An arginine on a helix of the Listeria CRISPR-associated Cas6 C-terminal domain-containing protein stands out in a binding site otherwise built largely from strands. The binder directed at this site is a nanobody. All structures and effects on binding described here are inferred by computation rather than observed.

The target sequence is: MCDLSNEKFPLNFRRKILMVFKTGLQKAYPEIFADLYGANRQKDFTFAVYFQDAVFGKEDITVKGKRLIINFSTGNAEQAIMFYNAFMELRREQIKISDVCQLEVKSVDMVRIAPIETESIVLQTLSPIVCRDHNRETQKDWFYMFEDEQFIPILKRNLRIKLEGKYGSFIAQDIEKMKIRPINMKKTVAQHYDISIVCSLGLIEIEAEKYLLEHIVESGFGALTGMGFGMLAQQ

The starting nanobody is: QLQLVESGGGLVQAGGSLRLSCTASGSTYGMGWFRQGPGKEREFVAYITISNGRTYYADSVKGRFTISRDNAKNTLYLQMNSLKSEDTAVYYCAANGLYGDYAQSVWGKGTRVTVSS

Predicted structure:
Amino acid sequence: MCDLSNEKFPLNFRRKILMVFKTGLQKAYPEIFADLYGANRQKDFTFAVYFQDAVFGKEDITVKGKRLIINFSTGNAEQAIMFYNAFMELRREQIKISDVCQLEVKSVDMVRIAPIETESIVLQTLSPIVCRDHNRETQKDWFYMFEDEQFIPILKRNLRIKLEGKYGSFIAQDIEKMKIRPINMKKTVAQHYDISIVCSLGLIEIEAEKYLLEHIVESGFGALTGMGFGMLAQQ
Amino acid sequence: QLQLVESGGGLVQAGGSLRLSCTASGSTYGMGWFRQGPGKEREFVAYITISNGRTYYADSVKGRFTISRDNAKNTLYLQMNSLKSEDTAVYYCAANGLYGDYAQSVWGKGTRVTVSS
Repeated sequence: MCDLSNEKFPLNFRRKILMVFKTGLQKAYPEIFADLYGANRQKDFTFAVYFQDAVFGKEDITVKGKRLIINFSTGNAEQAIMFYNAFMELRREQIKISDVCQLEVKSVDMVRIAPIETESIVLQTLSPIVCRDHNRETQKDWFYMFEDEQFIPILKRNLRIKLEGKYGSFIAQDIEKMKIRPINMKKTVAQHYDISIVCSLGLIEIEAEKYLLEHIVESGFGALTGMGFGMLAQQ
Repeated sequence: QLQLVESGGGLVQAGGSLRLSCTASGSTYGMGWFRQGPGKEREFVAYITISNGRTYYADSVKGRFTISRDNAKNTLYLQMNSLKSEDTAVYYCAANGLYGDYAQSVWGKGTRVTVSS
């Protein structure tokens, strides 16, 4: 939980929250910070930001409650400990967000995730799912949303590629059997640096092997999870 | 912000019927019912979308339960027919709140349903 010195918060809030993460890691782990923030490290975490009593304007966010909550999750135990310590180092410090707004971390709570006991669960997006189709030949991206026929195949393909190194090539059979059913989703558009990304938020049912469901809940689903997308919560 | 007020729980004999109600105080893009039986984890029961009124049911309640919504009253209903002892649970109303591109389920306090044999 974080307090704000001013109600005006930048529209590029994900970038600002990542700067808070960087500041905390640099304070807690100055000697290994360069390795943690290395350009090509895969991020095994996800996050979502709740702004208390906010109105999203064209140029800024008006946070009337002058408070936000960062929800952070990772399936990597080392990262979980490192980020917890990083957030604890930031307590009672004023972090500059903009020319007019500073952020103070007030409390850090460790929340246990309920065990996944079934192979079919209903999940709520806390932050939107990004379905990214990267063409290596053209170096161009396309972003699918839940109504597109490519949404499910591309999410599955990207999950297989992401996890194949950890679980081996037979994971492809488990992913092929995976069933993904949007129950109630909406299209949204998020700004990510200087581009607009089409995303999907809402309720989604996933039928899969438990270890795949555990990964999705712990580390996020889809692309750009470490940039504040794809955080899902059990119902 | 978004708040949910449930009613309609009670004691009923097997084979009987009961109707649950839930009133929302605020905007939502979907509402549903979940339940938690004695010694069990919370499970999905039924869901209805606000935009087009599509309904979804758990297999265990299909054909016996009907979810509906009165948009004018902002009220969700669950009509439960042919009740079984296995339906004994605390029933929770849930709604999906939207806060920018952040979304979260909001829960009612629950209402107890007991089905006697």

Numbering runs sequentially along each chain and follows no antibody scheme. In the starting model, binder D101 forms a salt bridge with that arginine, target R14, while binder Y102 rests against target A48, V49, Y50 and L126. Binder Y29, Y47, T49 and Y56 cover a second patch around target I183 and N184. Substitutions always refer to the binder, and each variant is compared with the reference, the best design so far, which is initially the starting nanobody.

T49N+D101I is predicted to destabilize the complex strongly. In the reference, T49 lies against target N184, and D101 touches target P128 as well as pairing with R14. The variant has no reliable pose. Isoleucine cannot form the salt bridge, a plausible cause, though its effect cannot be separated from that of T49N.

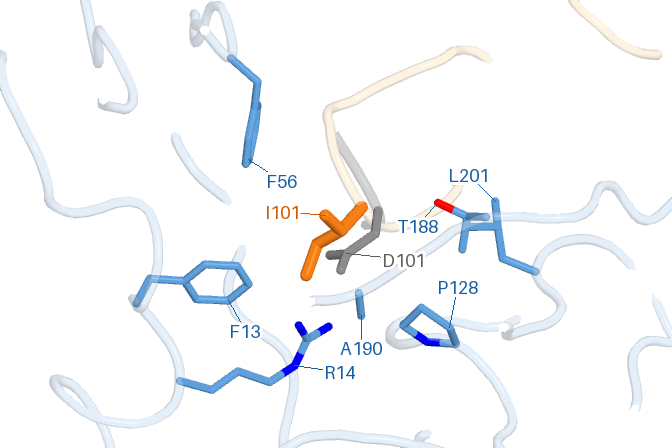
D101I near target R14 and P128, with the old side chain in gray, the new one in orange and target residues in blue. Throughout, dashed lines are the polar contacts of just the one model drawn; some don't hold up in repeat predictions, and the text doesn't count them.

A103L is also expected to bring a large destabilization. A103 makes a backbone-to-backbone hydrogen bond with target L126, whereas the leucine variant cannot be placed with confidence. Main chains this close may leave too little room for a bulky, branched side chain.

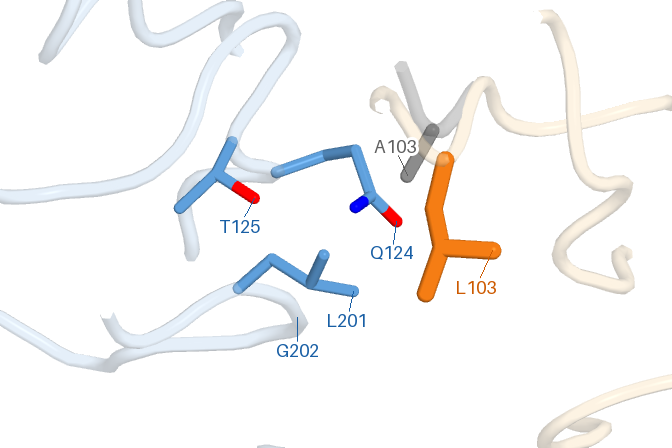
A103L overlaid on the reference pose, beside target Q124 and T125.

With Y99P, the modelled complex is greatly destabilized. The tyrosine leans on target Y50, and no dependable arrangement emerges with proline. Proline removes the aromatic ring and restricts the backbone, either of which could disturb this binder loop.

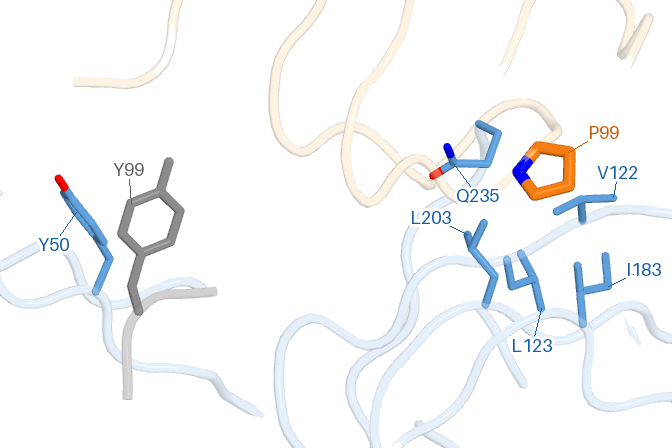
Y99P overlaid on the reference pose, with target Y50, I183 and L203.

Y102D is predicted to destabilize the complex severely. The ring of Y102 covers target A48, V49, Y50 and L126, a largely nonpolar surface. The variant's placement is uncertain, but a short, charged aspartate would probably cover little of this surface and be costly to bury.

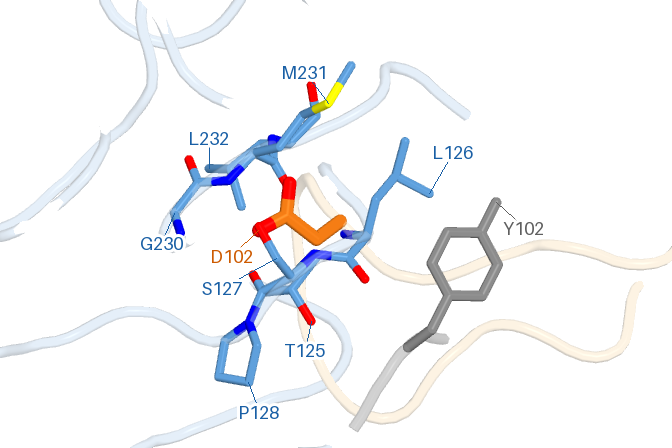
Y102D overlaid on the reference pose, near target L126, S127 and P128.

Y47L+Y56L destabilizes the computed complex, though less drastically. Y47 sits against target I183, N184 and L203, while Y56 contacts target I183 and hydrogen-bonds to its backbone. The variant yields no trustworthy pose. Leucines are hydrophobic but lack both the flat ring and the hydroxyl, features that may matter at either position or at both.

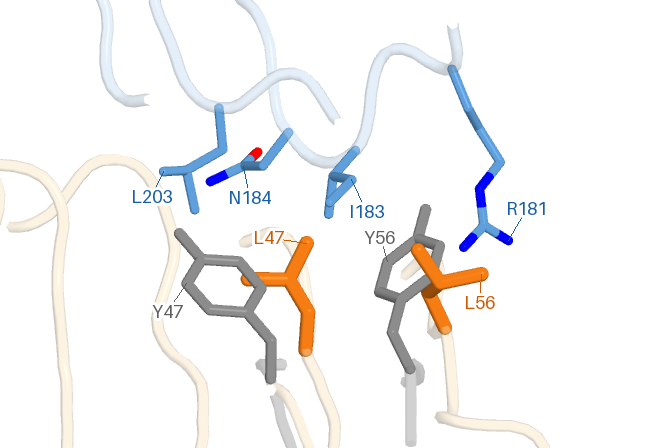
Y47L+Y56L beside target R181, I183, N184 and L203.

For Y47N+D101A, the prediction is a large destabilization. The pair removes the ring lying over target I183, N184 and L203 along with the charge that meets target R14, and the binding mode is left unresolved. Since both patches change, neither substitution can be blamed alone.

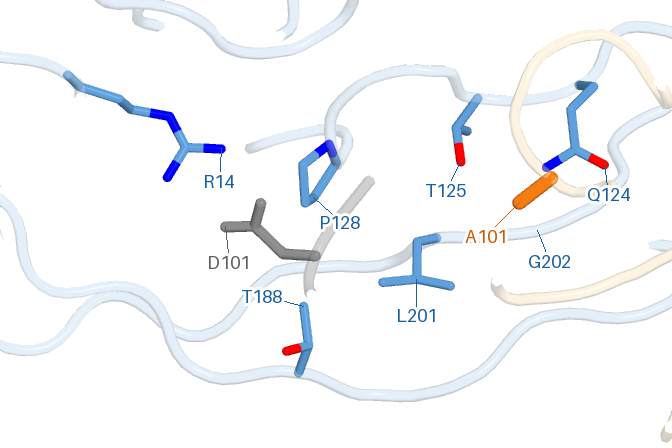
D101A overlaid on the reference pose, with target R14 and P128.

A103S is predicted to stabilize the complex, and the variant becomes the reference. In place of alanine's backbone bond to target L126, serine forms hydrogen bonds with target Q124 and T125, including the backbone of T125. Taken with the leucine result, this suggests a confined, polar site that suits a small side chain bearing a hydroxyl.

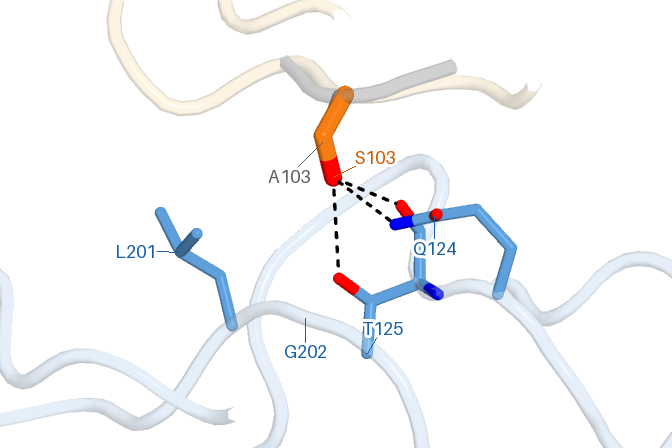
A103S beside target Q124, T125, L201 and G202.

On this background, N96S+Y102L is expected to destabilize the complex markedly. N96 hydrogen-bonds to target Q124 in the reference, and Y102 covers the surface around target V49 and L126. The variant cannot be positioned reliably, so the contacts do not reveal how much each substitution contributes.

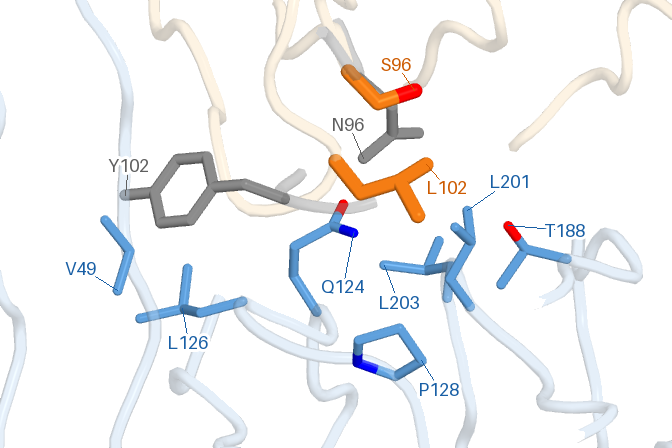
N96S+Y102L overlaid on the reference pose, with target V49, Q124 and L126.

Y102R strongly destabilizes the modelled complex. The tyrosine's contacts with target A48, V49, Y50 and L126 give way to an ill-defined pose. Arginine is long enough to reach the same surface, but its flexible chain and charged tip seem a poor replacement for an aromatic ring.

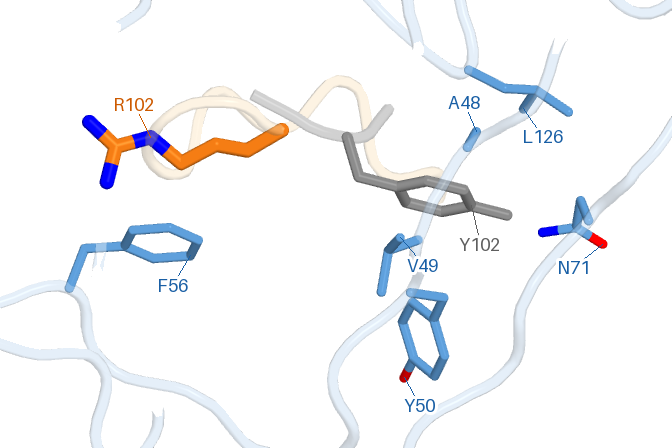
Y102R among target A48, V49, Y50 and L126.

A large destabilization is also computed for D101I+Y102F, which has no convincing bound arrangement. Phenylalanine keeps the ring and loses only the hydroxyl, whereas isoleucine abolishes the charge that pairs with target R14. The lost salt bridge is the likelier cause on chemical grounds, although a role for the hydroxyl is not excluded.

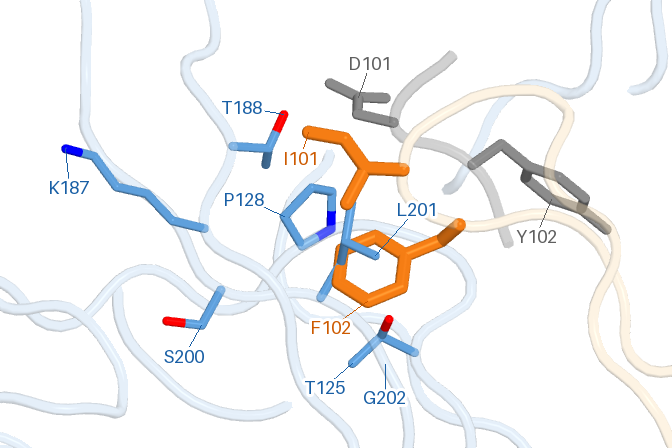
D101I+Y102F overlaid on the reference pose, near target P128, T188 and L201.

L98Y+S105E is predicted to destabilize the complex greatly. In the reference, L98 touches target L201, and S105 hydrogen-bonds to target Q124 and Q235. Both replacements are larger and one adds a charge, so crowding is possible, but the variant's pose is too uncertain to show it.

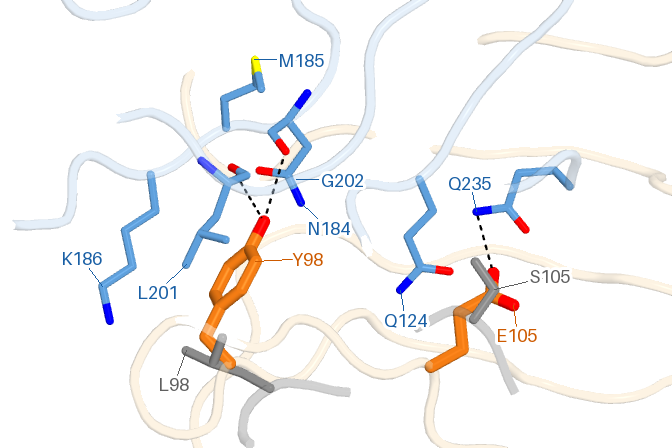
L98Y+S105E with target Q124, L201 and Q235.

Y102L alone is enough to destabilize the predicted complex strongly. No reliable contacts replace those of tyrosine with target A48, V49, Y50 and L126. Hydrophobic character is apparently insufficient here without the breadth of the tyrosine side chain. This substitution could also account for the earlier result with N96S+Y102L.

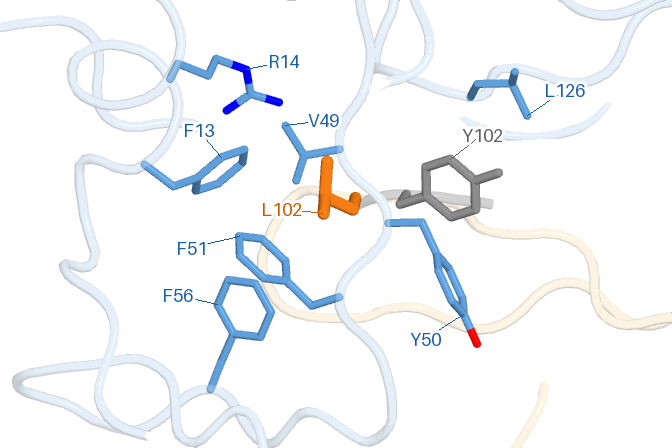
Y102L beside target V49, Y50, F51 and L126.

Y99N+D101E is expected to stabilize the complex, and both substitutions join A103S in the reference. N99 keeps the contact with target Y50 and adds a hydrogen bond to the backbone of target F51, while E101 preserves the salt bridge to target R14 and the contact with P128. Elsewhere, binder Y102 gains a hydrogen bond to target N71, and a close approach of like charges, binder E41 and target E117, disappears, although binder F34 and F44 lose some packing. The new backbone bond may help, but this variant does not isolate either substitution.

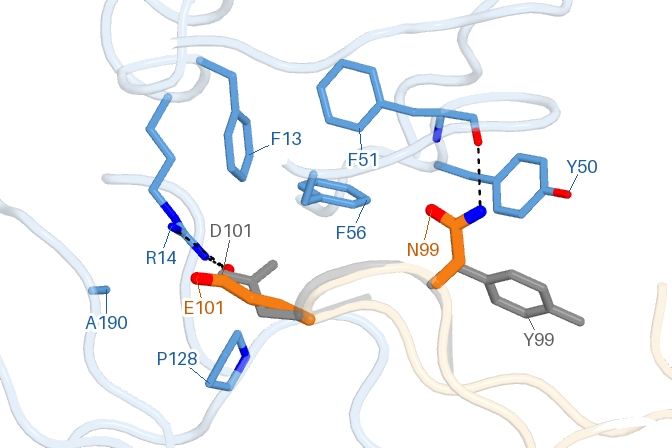
Y99N+D101E with target R14, Y50, F51 and P128.

With T49N+Y102K, the computed complex is severely destabilized. T49 contacts target N184 in the reference, and Y102 combines its nonpolar packing with the bond to target N71. The variant settles into no credible pose. Lysine probably shares the drawbacks of the other charged residues at position 102, though T49N may contribute.

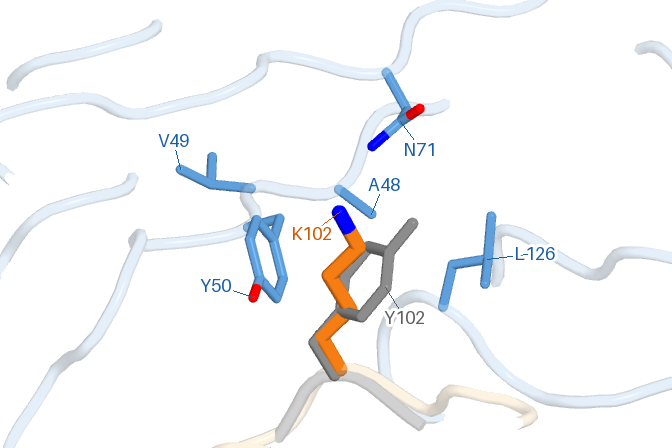
Y102K overlaid on the reference pose, with target Y50, N71 and L126.

N96S alone is predicted to stabilize the complex strongly and is carried into the reference. Asparagine hydrogen-bonds to target Q124 and touches target L203, whereas serine bonds to target N184 instead. The surroundings adjust: binder Y29, Y47 and T49 give up some interactions with target N184, while Y29 gains contact with target L201 and binder F34 with target V122 and Q235. The shorter side chain may let this face of the nanobody seat more favorably. Its earlier pairing with Y102L may have concealed a benefit, although the background also differed.

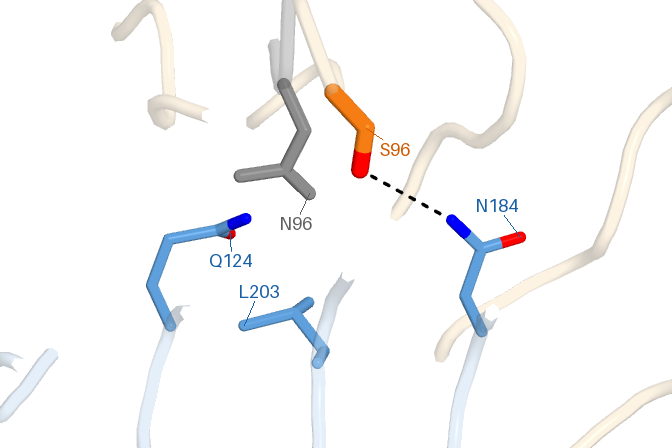
N96S among target Q124, N184 and L203.

The reversion N99Y is expected to destabilize the complex greatly. In the current reference, N99 nestles against target Y50, F51 and F56 and hydrogen-bonds to the F51 backbone, while tyrosine retains only the Y50 contact. This comparison isolates position 99 and suggests that a compact amide able to reach the target's main chain is worth more than a large ring, even among aromatic neighbors.

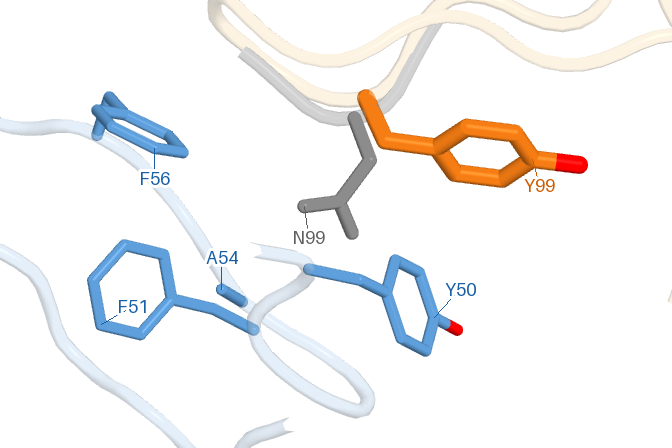
N99Y beside target Y50, F51, A54 and F56.

G30S+Q104R markedly destabilizes the modelled complex. G30 only grazes target N184, whereas serine presses against it and forms a hydrogen bond. Q104 makes marginal contact with target Y50 and Q124, and arginine merely brushes Q124. Binder S103 gains bonds to target T125, but binder Y29 loses its packing on target N184 and K186, and binder R54 its bond to the backbone of target P182. Serine may displace its neighbor Y29, though these mixed changes do not clearly explain so large an effect.

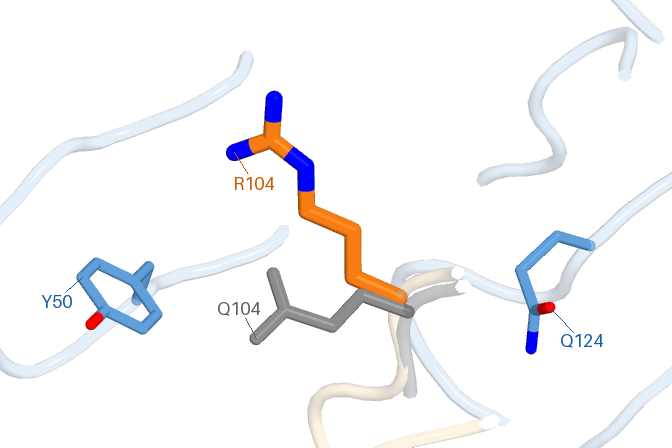
Q104R with target Y50 and Q124.

The best design overall carries N96S+Y99N+D101E+A103S. Its interface is modelled with confidence, and its complex is predicted to be far more stable than that of the starting nanobody.

Its sequence is: QLQLVESGGGLVQAGGSLRLSCTASGSTYGMGWFRQGPGKEREFVAYITISNGRTYYADSVKGRFTISRDNAKNTLYLQMNSLKSEDTAVYYCAASGLNGEYSQSVWGKGTRVTVSS

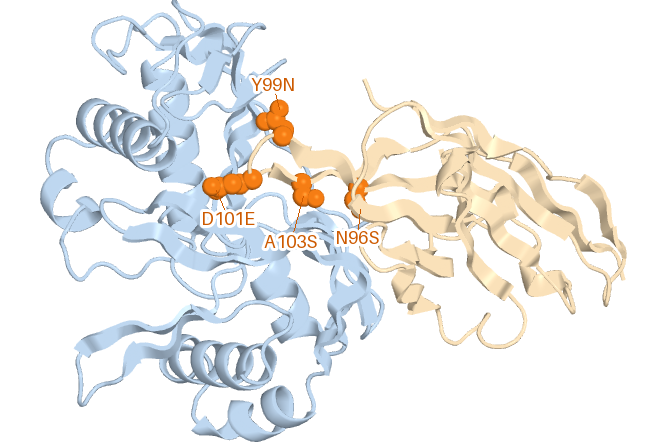
The whole final complex, with the target in pale blue, the binder in pale orange and the side chains that differ from the start as orange spheres.

The predictions favor a binder loop that combines an aromatic anchor and an acidic side chain with small polar residues. Position 102 calls for tyrosine over target A48, V49, Y50 and L126. Position 101 favors an acid facing target R14, although its charge is only ever removed alongside another substitution. Asparagine is preferred at 99, where it reaches the backbone of target F51, and serine at 96 and 103, where it bonds to target N184 and to target Q124 and T125, respectively. Outside this loop, the models support keeping binder Y47 and Y56 against target I183, on evidence from paired substitutions.

The clearest things to avoid are leucine or a charge at 102, proline or tyrosine at 99, and a bulky residue such as leucine at 103. Variants that enlarge binder G30, T49, L98, Q104 or S105 are also predicted to destabilize the complex, but none of these positions is tested alone, so retaining the original residues is the cautious choice.